# Reading changes in a nanobody against a DUF3303 protein

The target is a DUF3303 domain-containing protein from a Thermoprotei archaeon.

Target sequence: MLFVSIFRYPPENRDKLVERFRSYRRPEGVKVLGRYTLLGRHTIITIFDVEDVNALKKIVHHFSDLGTYEIYPAVPTEEAYEKIW

Starting nanobody, numbered sequentially along the chain: QVQLVESGGGLVQAGGSLRLSCAASERIVDDYSMGWFRQAPGKEREFVAAIYPITGSTDYADSVKGRFTISRDNNKNTISLQMNSLKPEDTAVYYCAAADFVPDLYKEEYWSHWGQGTQVTVSS

Computed backbone of the complex, before any changes:
Amino acid sequence: MLFVSIFRYPPENRDKLVERFRSYRRPEGVKVLGRYTLLGRHTIITIFDVEDVNALKKIVHHFSDLGTYEIYPAVPTEEAYEKIW
Amino acid sequence: QVQLVESGGGLVQAGGSLRLSCAASERIVDDYSMGWFRQAPGKEREFVAAIYPITGSTDYADSVKGRFTISRDNNKNTISLQMNSLKPEDTAVYYCAAADFVPDLYKEEYWSHWGQGTQVTVSS
């Protein structure tokens, strides 16, 4: 199941965020299809393919003291309108 | 658990070539950072080469640029290091490494998974 994650952090947390990755381990059942930093916006966009939504909970709890998450379910656009009619 | 297993080490004459391989126990070579480090006797472990997730862009230590090539095979879930024009100073234990995200490729503390290493010995 695909999710788009938008993580926004205040500029003063940038170095803490980088350091937090030393202790971060990707939860089981998570694939990362893309991860992008919006230059100058202190924002990380990640596209997750996840088997169990509890894995996203682990990711959020690891970083949520440093910034905020918006997480949206997503589908490929080519599949979004299949069988609507 | 991610497990990494290196192979292909050995003894080779200066000017020769070797190809190292690293097999991963889980399908990670396409969406983790993957790389090679080496450690010569009495020295600290040093960065050799890395391949970025998704895009497959590569980076190399200056001492190996033009001589070494890192590559990945997503179907076999392996990475490789082709080592050409080998020198005695390339003698080391070579380690495969992986992490979800590496802010600085050269700092081993950012790499979360390591193989046990394979010995490469280059004779003069």

All structures and binding effects described here come from computation, not laboratory measurement.

## Trial 1: Y32F, D100F, F101L, Y110N

How does the starting binder fare with Y32F in CDR1 and D100F, F101L and Y110N in CDR3?

Result: It ranks far worse. Originally, binder Y32, F101 and Y110 rest against target R26, F21 and R22 respectively, while binder D100 forms salt bridges with target R26 and R35. The variant cannot be placed reliably on the target. Losing the acid between those arginines is a plausible cause, though no change is tested alone.

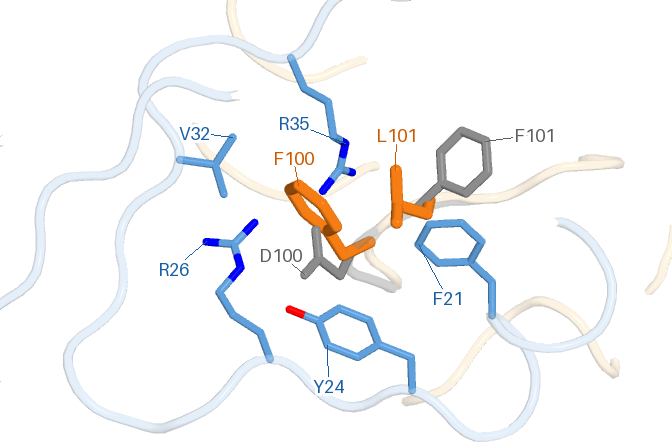
D100F and F101L overlaid on the earlier pose near target F21, R26 and R35, with old side chains gray, new ones orange and target residues blue. Dashes in these pictures mark polar contacts in a single prediction; the description keeps to bonds found in a majority of the models.

## Trial 2: D100T, Y110L

What follows from putting D100T and Y110L into the starting binder's CDR3?

Result: Predicted binding is far weaker, and again no dependable pose emerges. Threonine is close to aspartate in size but has no charge to pair with target R26 and R35. Leucine removes the ring that lay against target R22. Either loss could matter.

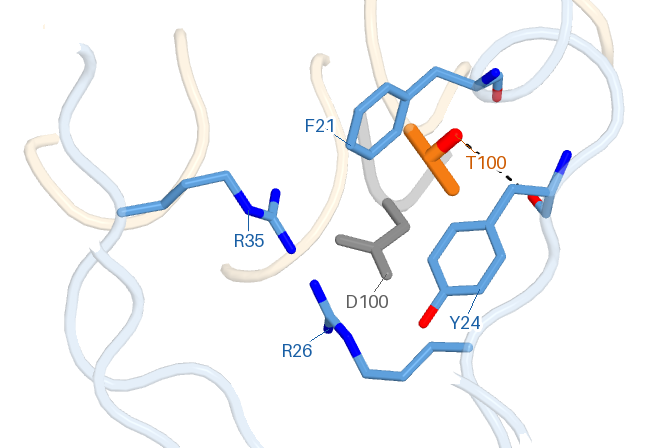
D100T beside target F21, Y24, R26 and R35.

## Trial 3: I54M, E109D, Y110N, S112E

Do I54M in CDR2 and E109D, Y110N and S112E in CDR3 help or hurt?

Result: Together they are predicted to be harmful. Binder M54 adds target G34 to the existing L33 contact, and binder E112 gains a salt bridge with target R25. However, the shorter D109 loses its salt bridge with target R22, and both it and N110 only graze that arginine. The loosened hold on R22 may outweigh the gains.

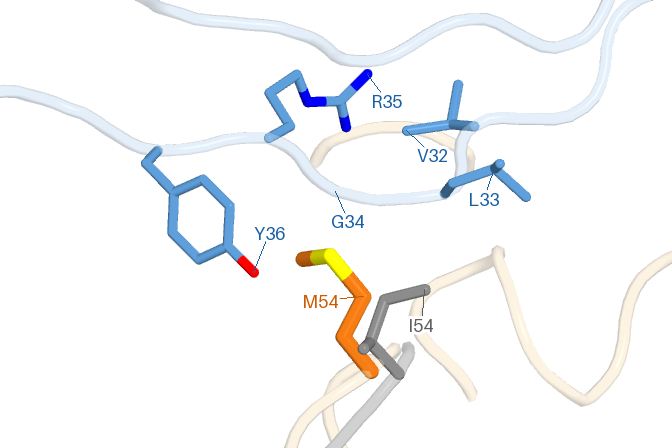
I54M alongside target V32 through Y36.

## Trial 4: I54F

What does I54F alone do in CDR2?

Result: The design ranks better. Binder I54 touches only target L33, whereas F54 lies along V32, L33, G34 and R35 of the same strand. Glycine has no side chain, so the strand probably offers a flat patch at G34 that a broad ring can cover. I54F is carried forward.

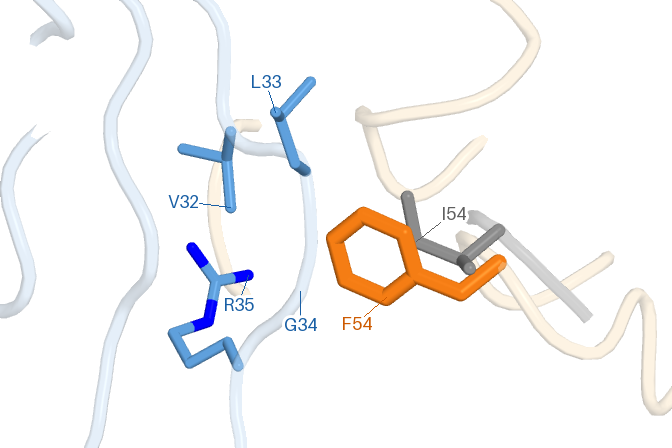
I54F with target V32, L33, G34 and R35.

## Trial 5: Y32M, A99S, S112N, H113Q

How does the best design so far respond to Y32M in CDR1 and A99S, S112N and H113Q in CDR3?

Result: Predicted binding is stronger, and all four changes are kept. Binder N112 retains serine's contacts with target R25 and adds hydrogen bonds to the backbone of target F21, R22 and Y24. An amide suits this spot, where a helix gives way to a loop and backbone carbonyls are likely to be free.

Binder M32 meets target R26 as tyrosine did, position 99 still has no lasting contact, and position 113 still only brushes target R25. Elsewhere, binder F101 reaches target V18, while binder D100 loses a hydrogen bond to target Y24. The new bonds from N112 are an appealing explanation, but this trial cannot divide the credit.

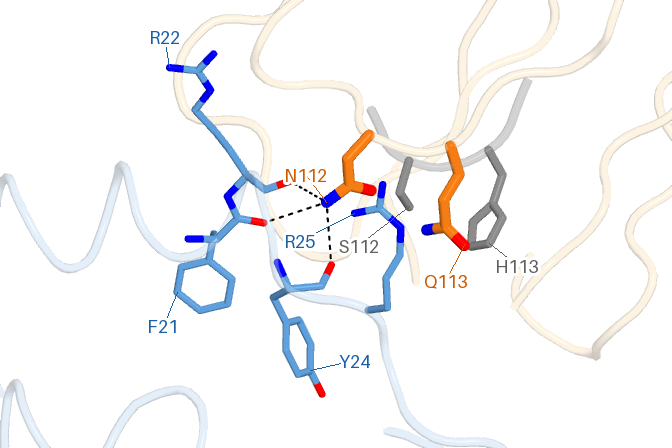
S112N and H113Q near target F21, R22, Y24 and R25.

## Trial 6: F101D, Y110D

What happens when two CDR3 aromatics become acids through F101D and Y110D?

Result: The variant ranks far worse, and its position on the target is uncertain. Binder F101 had covered target V18 and F21, a hydrophobic patch ill suited to a charge. Binder Y110 had leaned on target R22 and hydrogen-bonded to target E19, which could repel an aspartate. Even an arginine-rich surface seems not to welcome acids everywhere.

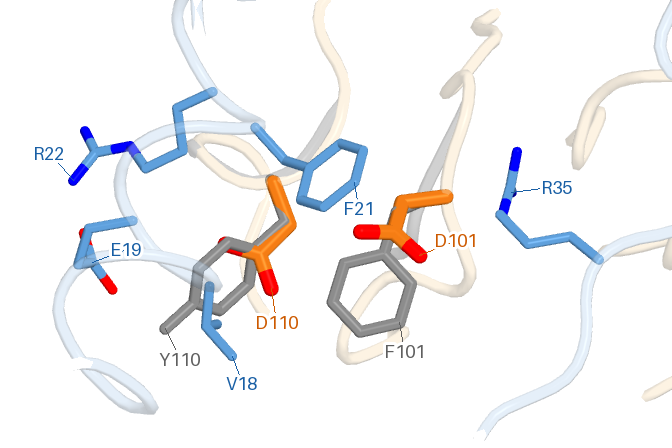
F101D and Y110D overlaid on the earlier pose near target V18, E19, F21 and R22.

## Trial 7: Y52R, F101L

How do Y52R in CDR2 and F101L in CDR3 compare with the best design so far?

Result: The pair is predicted to be helpful and is carried forward. Binder L101 covers target V18 and F21 as phenylalanine did, and neither residue at binder position 52 holds a stable contact. Binder D100 now nestles against target F21 and R35 and no longer against R26, although that salt bridge remains. Binder E26 gains contact with target E28, and binder Y110 loses its hydrogen bond to target E19. The smaller leucine may let CDR3 settle differently, but Y52R could also contribute.

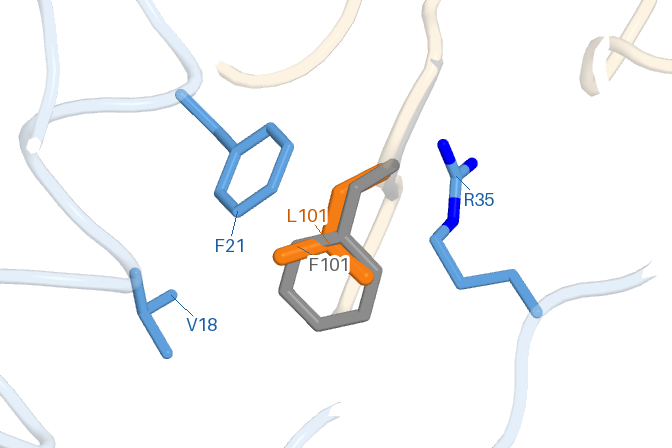
F101L with target V18, F21 and R35.

## Trial 8: L101G, P103R, E109L, Y110T

What is the effect of L101G, P103R, E109L and Y110T, all in CDR3?

Result: Predicted binding is much weaker, with no trustworthy placement. These positions all face the target's helix: binder L101 against V18 and F21, P103 against V18, and E109 and Y110 against R22. Glycine removes a hydrophobic side chain, and arginine brings charge to a nonpolar spot. Losing proline while gaining glycine may also loosen the loop. The individual costs are unknown.

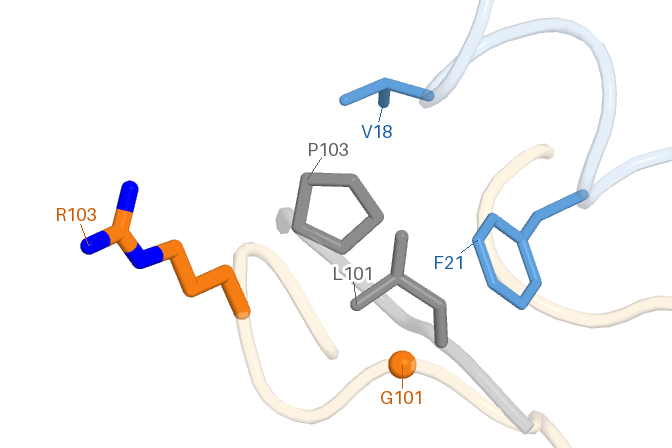
L101G and P103R overlaid on the earlier pose beside target V18 and F21.

## Trial 9: N112D

What does swapping an amide for an acid with N112D do in CDR3?

Result: This single change ranks far worse. Binder D112 gains a salt bridge with target R25 but loses the hydrogen bonds to the backbone of target F21, R22 and Y24. Binder D100 also loses its snug fit against target F21 and R35. Aspartate has nearly asparagine's shape but cannot donate hydrogen bonds to carbonyls, which probably matters more here than pairing charges.

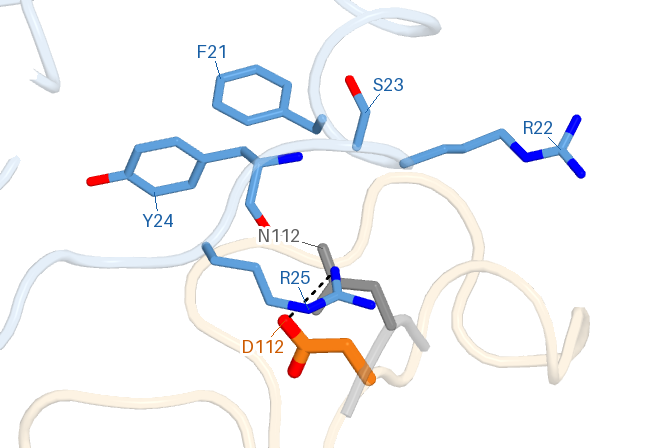
N112D beside target F21 through R25.

## Trial 10: F54Q, D100E, L101F, N112T

How does the binder fare with F54Q in CDR2 and D100E, L101F and N112T in CDR3?

Result: The set is predicted to be very harmful. Binder Q54 only skims the target strand that phenylalanine covered. Binder E100 keeps the salt bridges with target R26 and R35, but its backbone no longer bonds to R35. Binder T112 loses the bonds to the backbone of target F21, R22 and Y24, while F101 still reaches target V18 and F21. Preserving the salt bridges is evidently not enough to offset the rest.

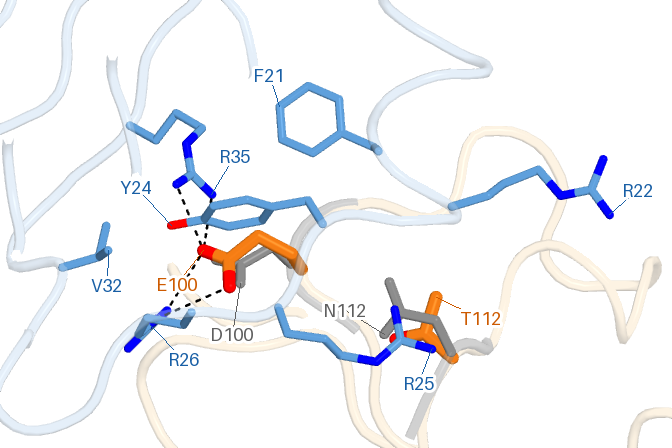
D100E and N112T among target F21, R22, Y24, R25, R26 and R35.

## Trial 11: N112Y

What comes of a larger side chain in CDR3, introduced by N112Y?

Result: Predicted binding is weaker. Binder Y112 still lies against target R25 and hydrogen-bonds to the backbone of target R26, but the bonds to F21, R22 and Y24 disappear. Binder L101 also loses target V18. Tyrosine can donate a hydrogen bond, yet its hydroxyl probably sits too far out to stand in for the compact amide.

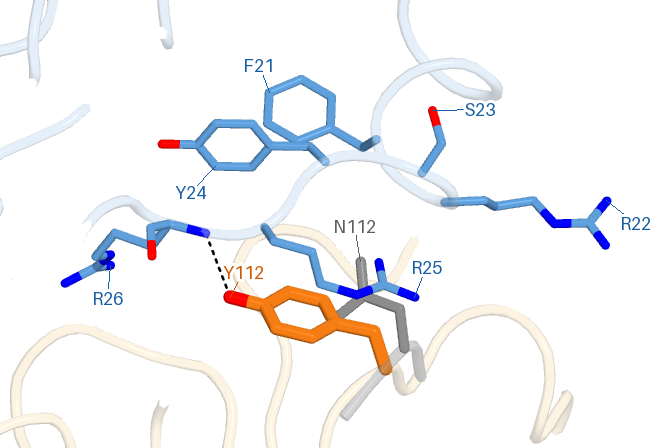
N112Y beside target F21 through R26.

## Trial 12: D30N, N112D

What if an acid and an amide trade places through D30N in CDR1 and N112D in CDR3?

Result: The design ranks far worse, and no reliable pose is found. Net charge is preserved, but binder N30 cannot keep the salt bridge with target K31, and D112 lacks the amide that bonded to the target's backbone. Since N112D alone carries a large predicted penalty, the cost of D30N remains unclear.

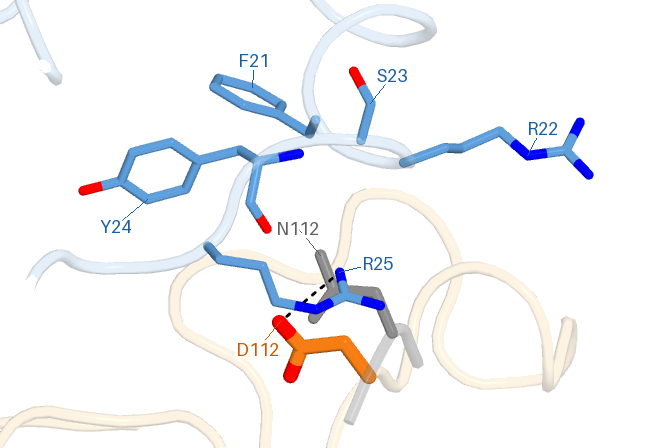
N112D with target F21, R22, S23, Y24 and R25.

## Trial 13: M32Y

What does restoring the original CDR1 residue with M32Y do?

Result: On its own, it is predicted to be very harmful. Both side chains lie against target R26, so the direct contact does not explain the drop. Nearby, binder D100 trades close contact with target F21 and R35 for contact with R26, and binder E26 leaves target E28. Flexible methionine may allow the surrounding loops a fit that the rigid ring disturbs.

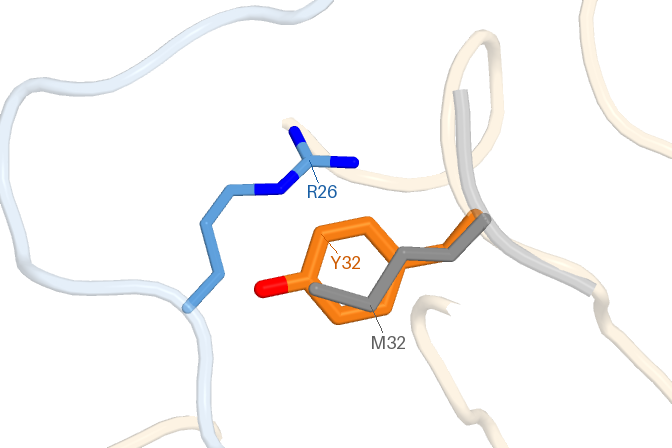
M32Y next to target R26.

## Trial 14: D30P, D100N, Y110H, N112G

How do D30P in CDR1 and D100N, Y110H and N112G in CDR3 affect the design?

Result: Predicted binding is far weaker. Binder P30 and G112 have no lasting target contact. Binder N100 hydrogen-bonds to the backbone of target F21 and Y24 but gives up the salt bridges with R26 and R35, while H110 stays against target R22. Binder D31 also loses its salt bridge with target K31, and binder R27 now sits close to that like-charged lysine. The damage appears spread over both loops.

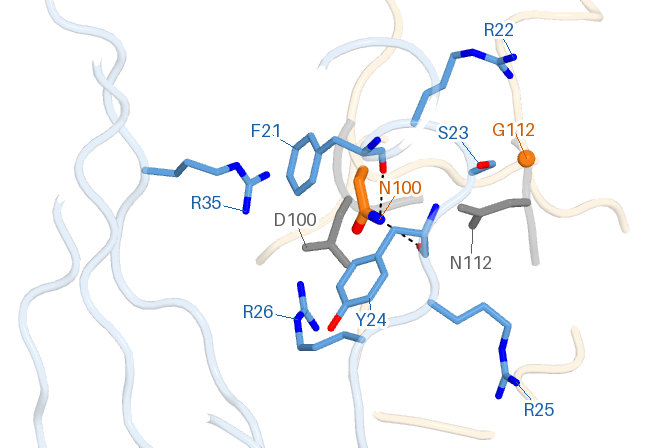
D100N and N112G near target F21 through R26 and R35.

## Trial 15: M32Y, L101F, N112S, Q113H

What happens when M32Y, L101F, N112S and Q113H return four binder positions to their starting residues?

Result: The variant ranks worse. Binder S112 touches target R25 but lacks asparagine's hydrogen bonds, F101 keeps target F21 but loses V18, and H113 has only a glancing contact with target R25. Y32 still meets target R26. The drop is smaller than with M32Y alone, suggesting that the effect of position 32 depends on the residues around it.

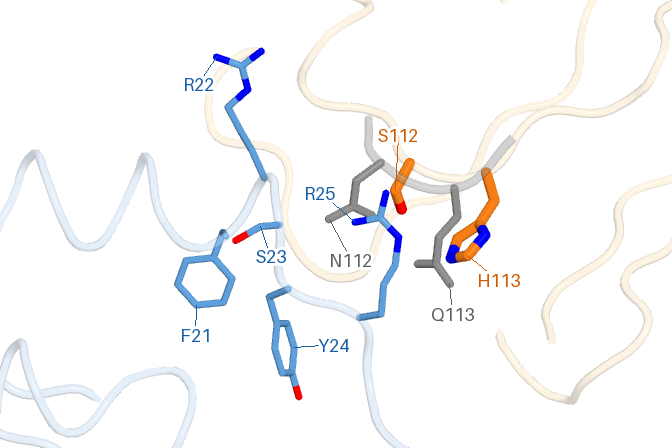
N112S and Q113H near target F21 through R25.

## Trial 16: E26H, D30L, D31Q, L101W

What follows from E26H, D30L and D31Q in CDR1, together with L101W in CDR3?

Result: The combination ranks far worse and yields no credible pose. Replacing binder E26 removes a like-charge pairing with target E28, which might seem useful. But the changes also remove D30's salt bridge with target K31 and D31's with target R26 and K31. Tryptophan may additionally crowd target V18 and F21. Lost charge pairing is a likely contributor, though it is not isolated.

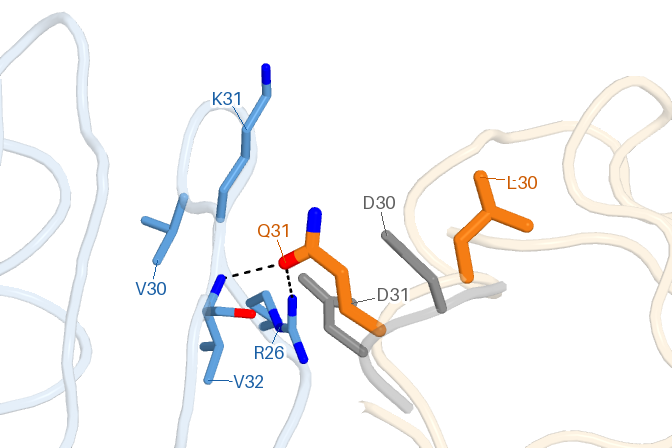
D31Q and D30L near target R26, V30, K31 and V32.

## Trial 17: Y110T

What does Y110T alone do in CDR3?

Result: Predicted binding is far weaker. Binder Y110 lies against target R22, which the short threonine scarcely reaches. Binder N112 also loses its bond to R22's backbone, and binder L101 loses target V18. An aromatic face suits arginine's long, flat-ended side chain, and this contact may steady much of CDR3.

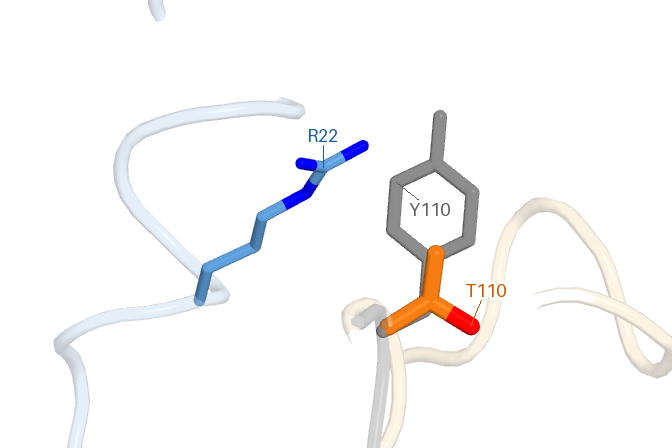
Y110T beside target R22.

## Trial 18: I28R, D100G

How does the design respond to I28R in CDR1 and D100G in CDR3?

Result: The pair is predicted to be very harmful, leaving the binder's placement unresolved. Binder I28 only brushes target R26 and K31, and arginine would add positive charge near both. G100 removes the side chain that pairs with target R26 and R35 and rests against F21 and Y24. Either change could be responsible.

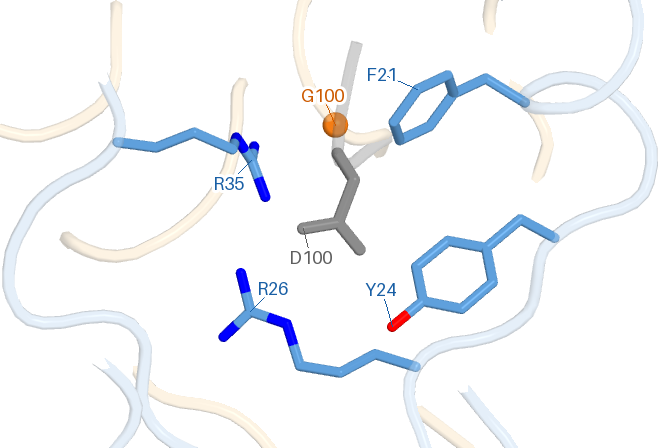
I28R's companion change D100G overlaid on the earlier pose near target F21, Y24, R26 and R35.

## The final design

The overall best is the design from trial 7, carrying Y32M, Y52R, I54F, A99S, F101L, S112N and H113Q. It ranks far better than the starting nanobody, and its interface is predicted with confidence.

Final sequence: QVQLVESGGGLVQAGGSLRLSCAASERIVDDMSMGWFRQAPGKEREFVAAIRPFTGSTDYADSVKGRFTISRDNNKNTISLQMNSLKPEDTAVYYCAASDLVPDLYKEEYWNQWGQGTQVTVSS

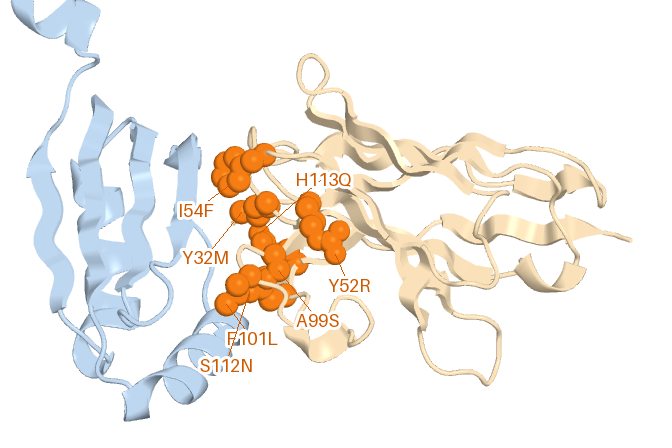
The whole final complex, with the target pale blue, the binder pale orange and side chains that differ from the start as orange spheres.

## What this target wants from a binder

Single changes give the clearest guidance. The predictions favor phenylalanine at binder position 54 to cover the target strand around G34, tyrosine at 110 against target R22, and flexible methionine at 32 beside target R26. At binder position 112 they favor asparagine, whose amide bonds to the backbone of target F21, R22 and Y24.

Evidence from combined changes is less direct. It favors aspartate at binder positions 30, 31 and 100 to meet target K31, R26 and R35, and a nonpolar side chain such as leucine at 101, with proline at 103, over the V18 and F21 patch. Binder R52 and S99 have no steady target contact, and their value is unresolved.

The predictions argue against stripping those acids, charging the hydrophobic patch, shrinking Y110 or restoring tyrosine at 32 on its own. They also disfavor trading N112's hydrogen bonds for a salt bridge: this basic surface appears to reward negative charge only in particular places.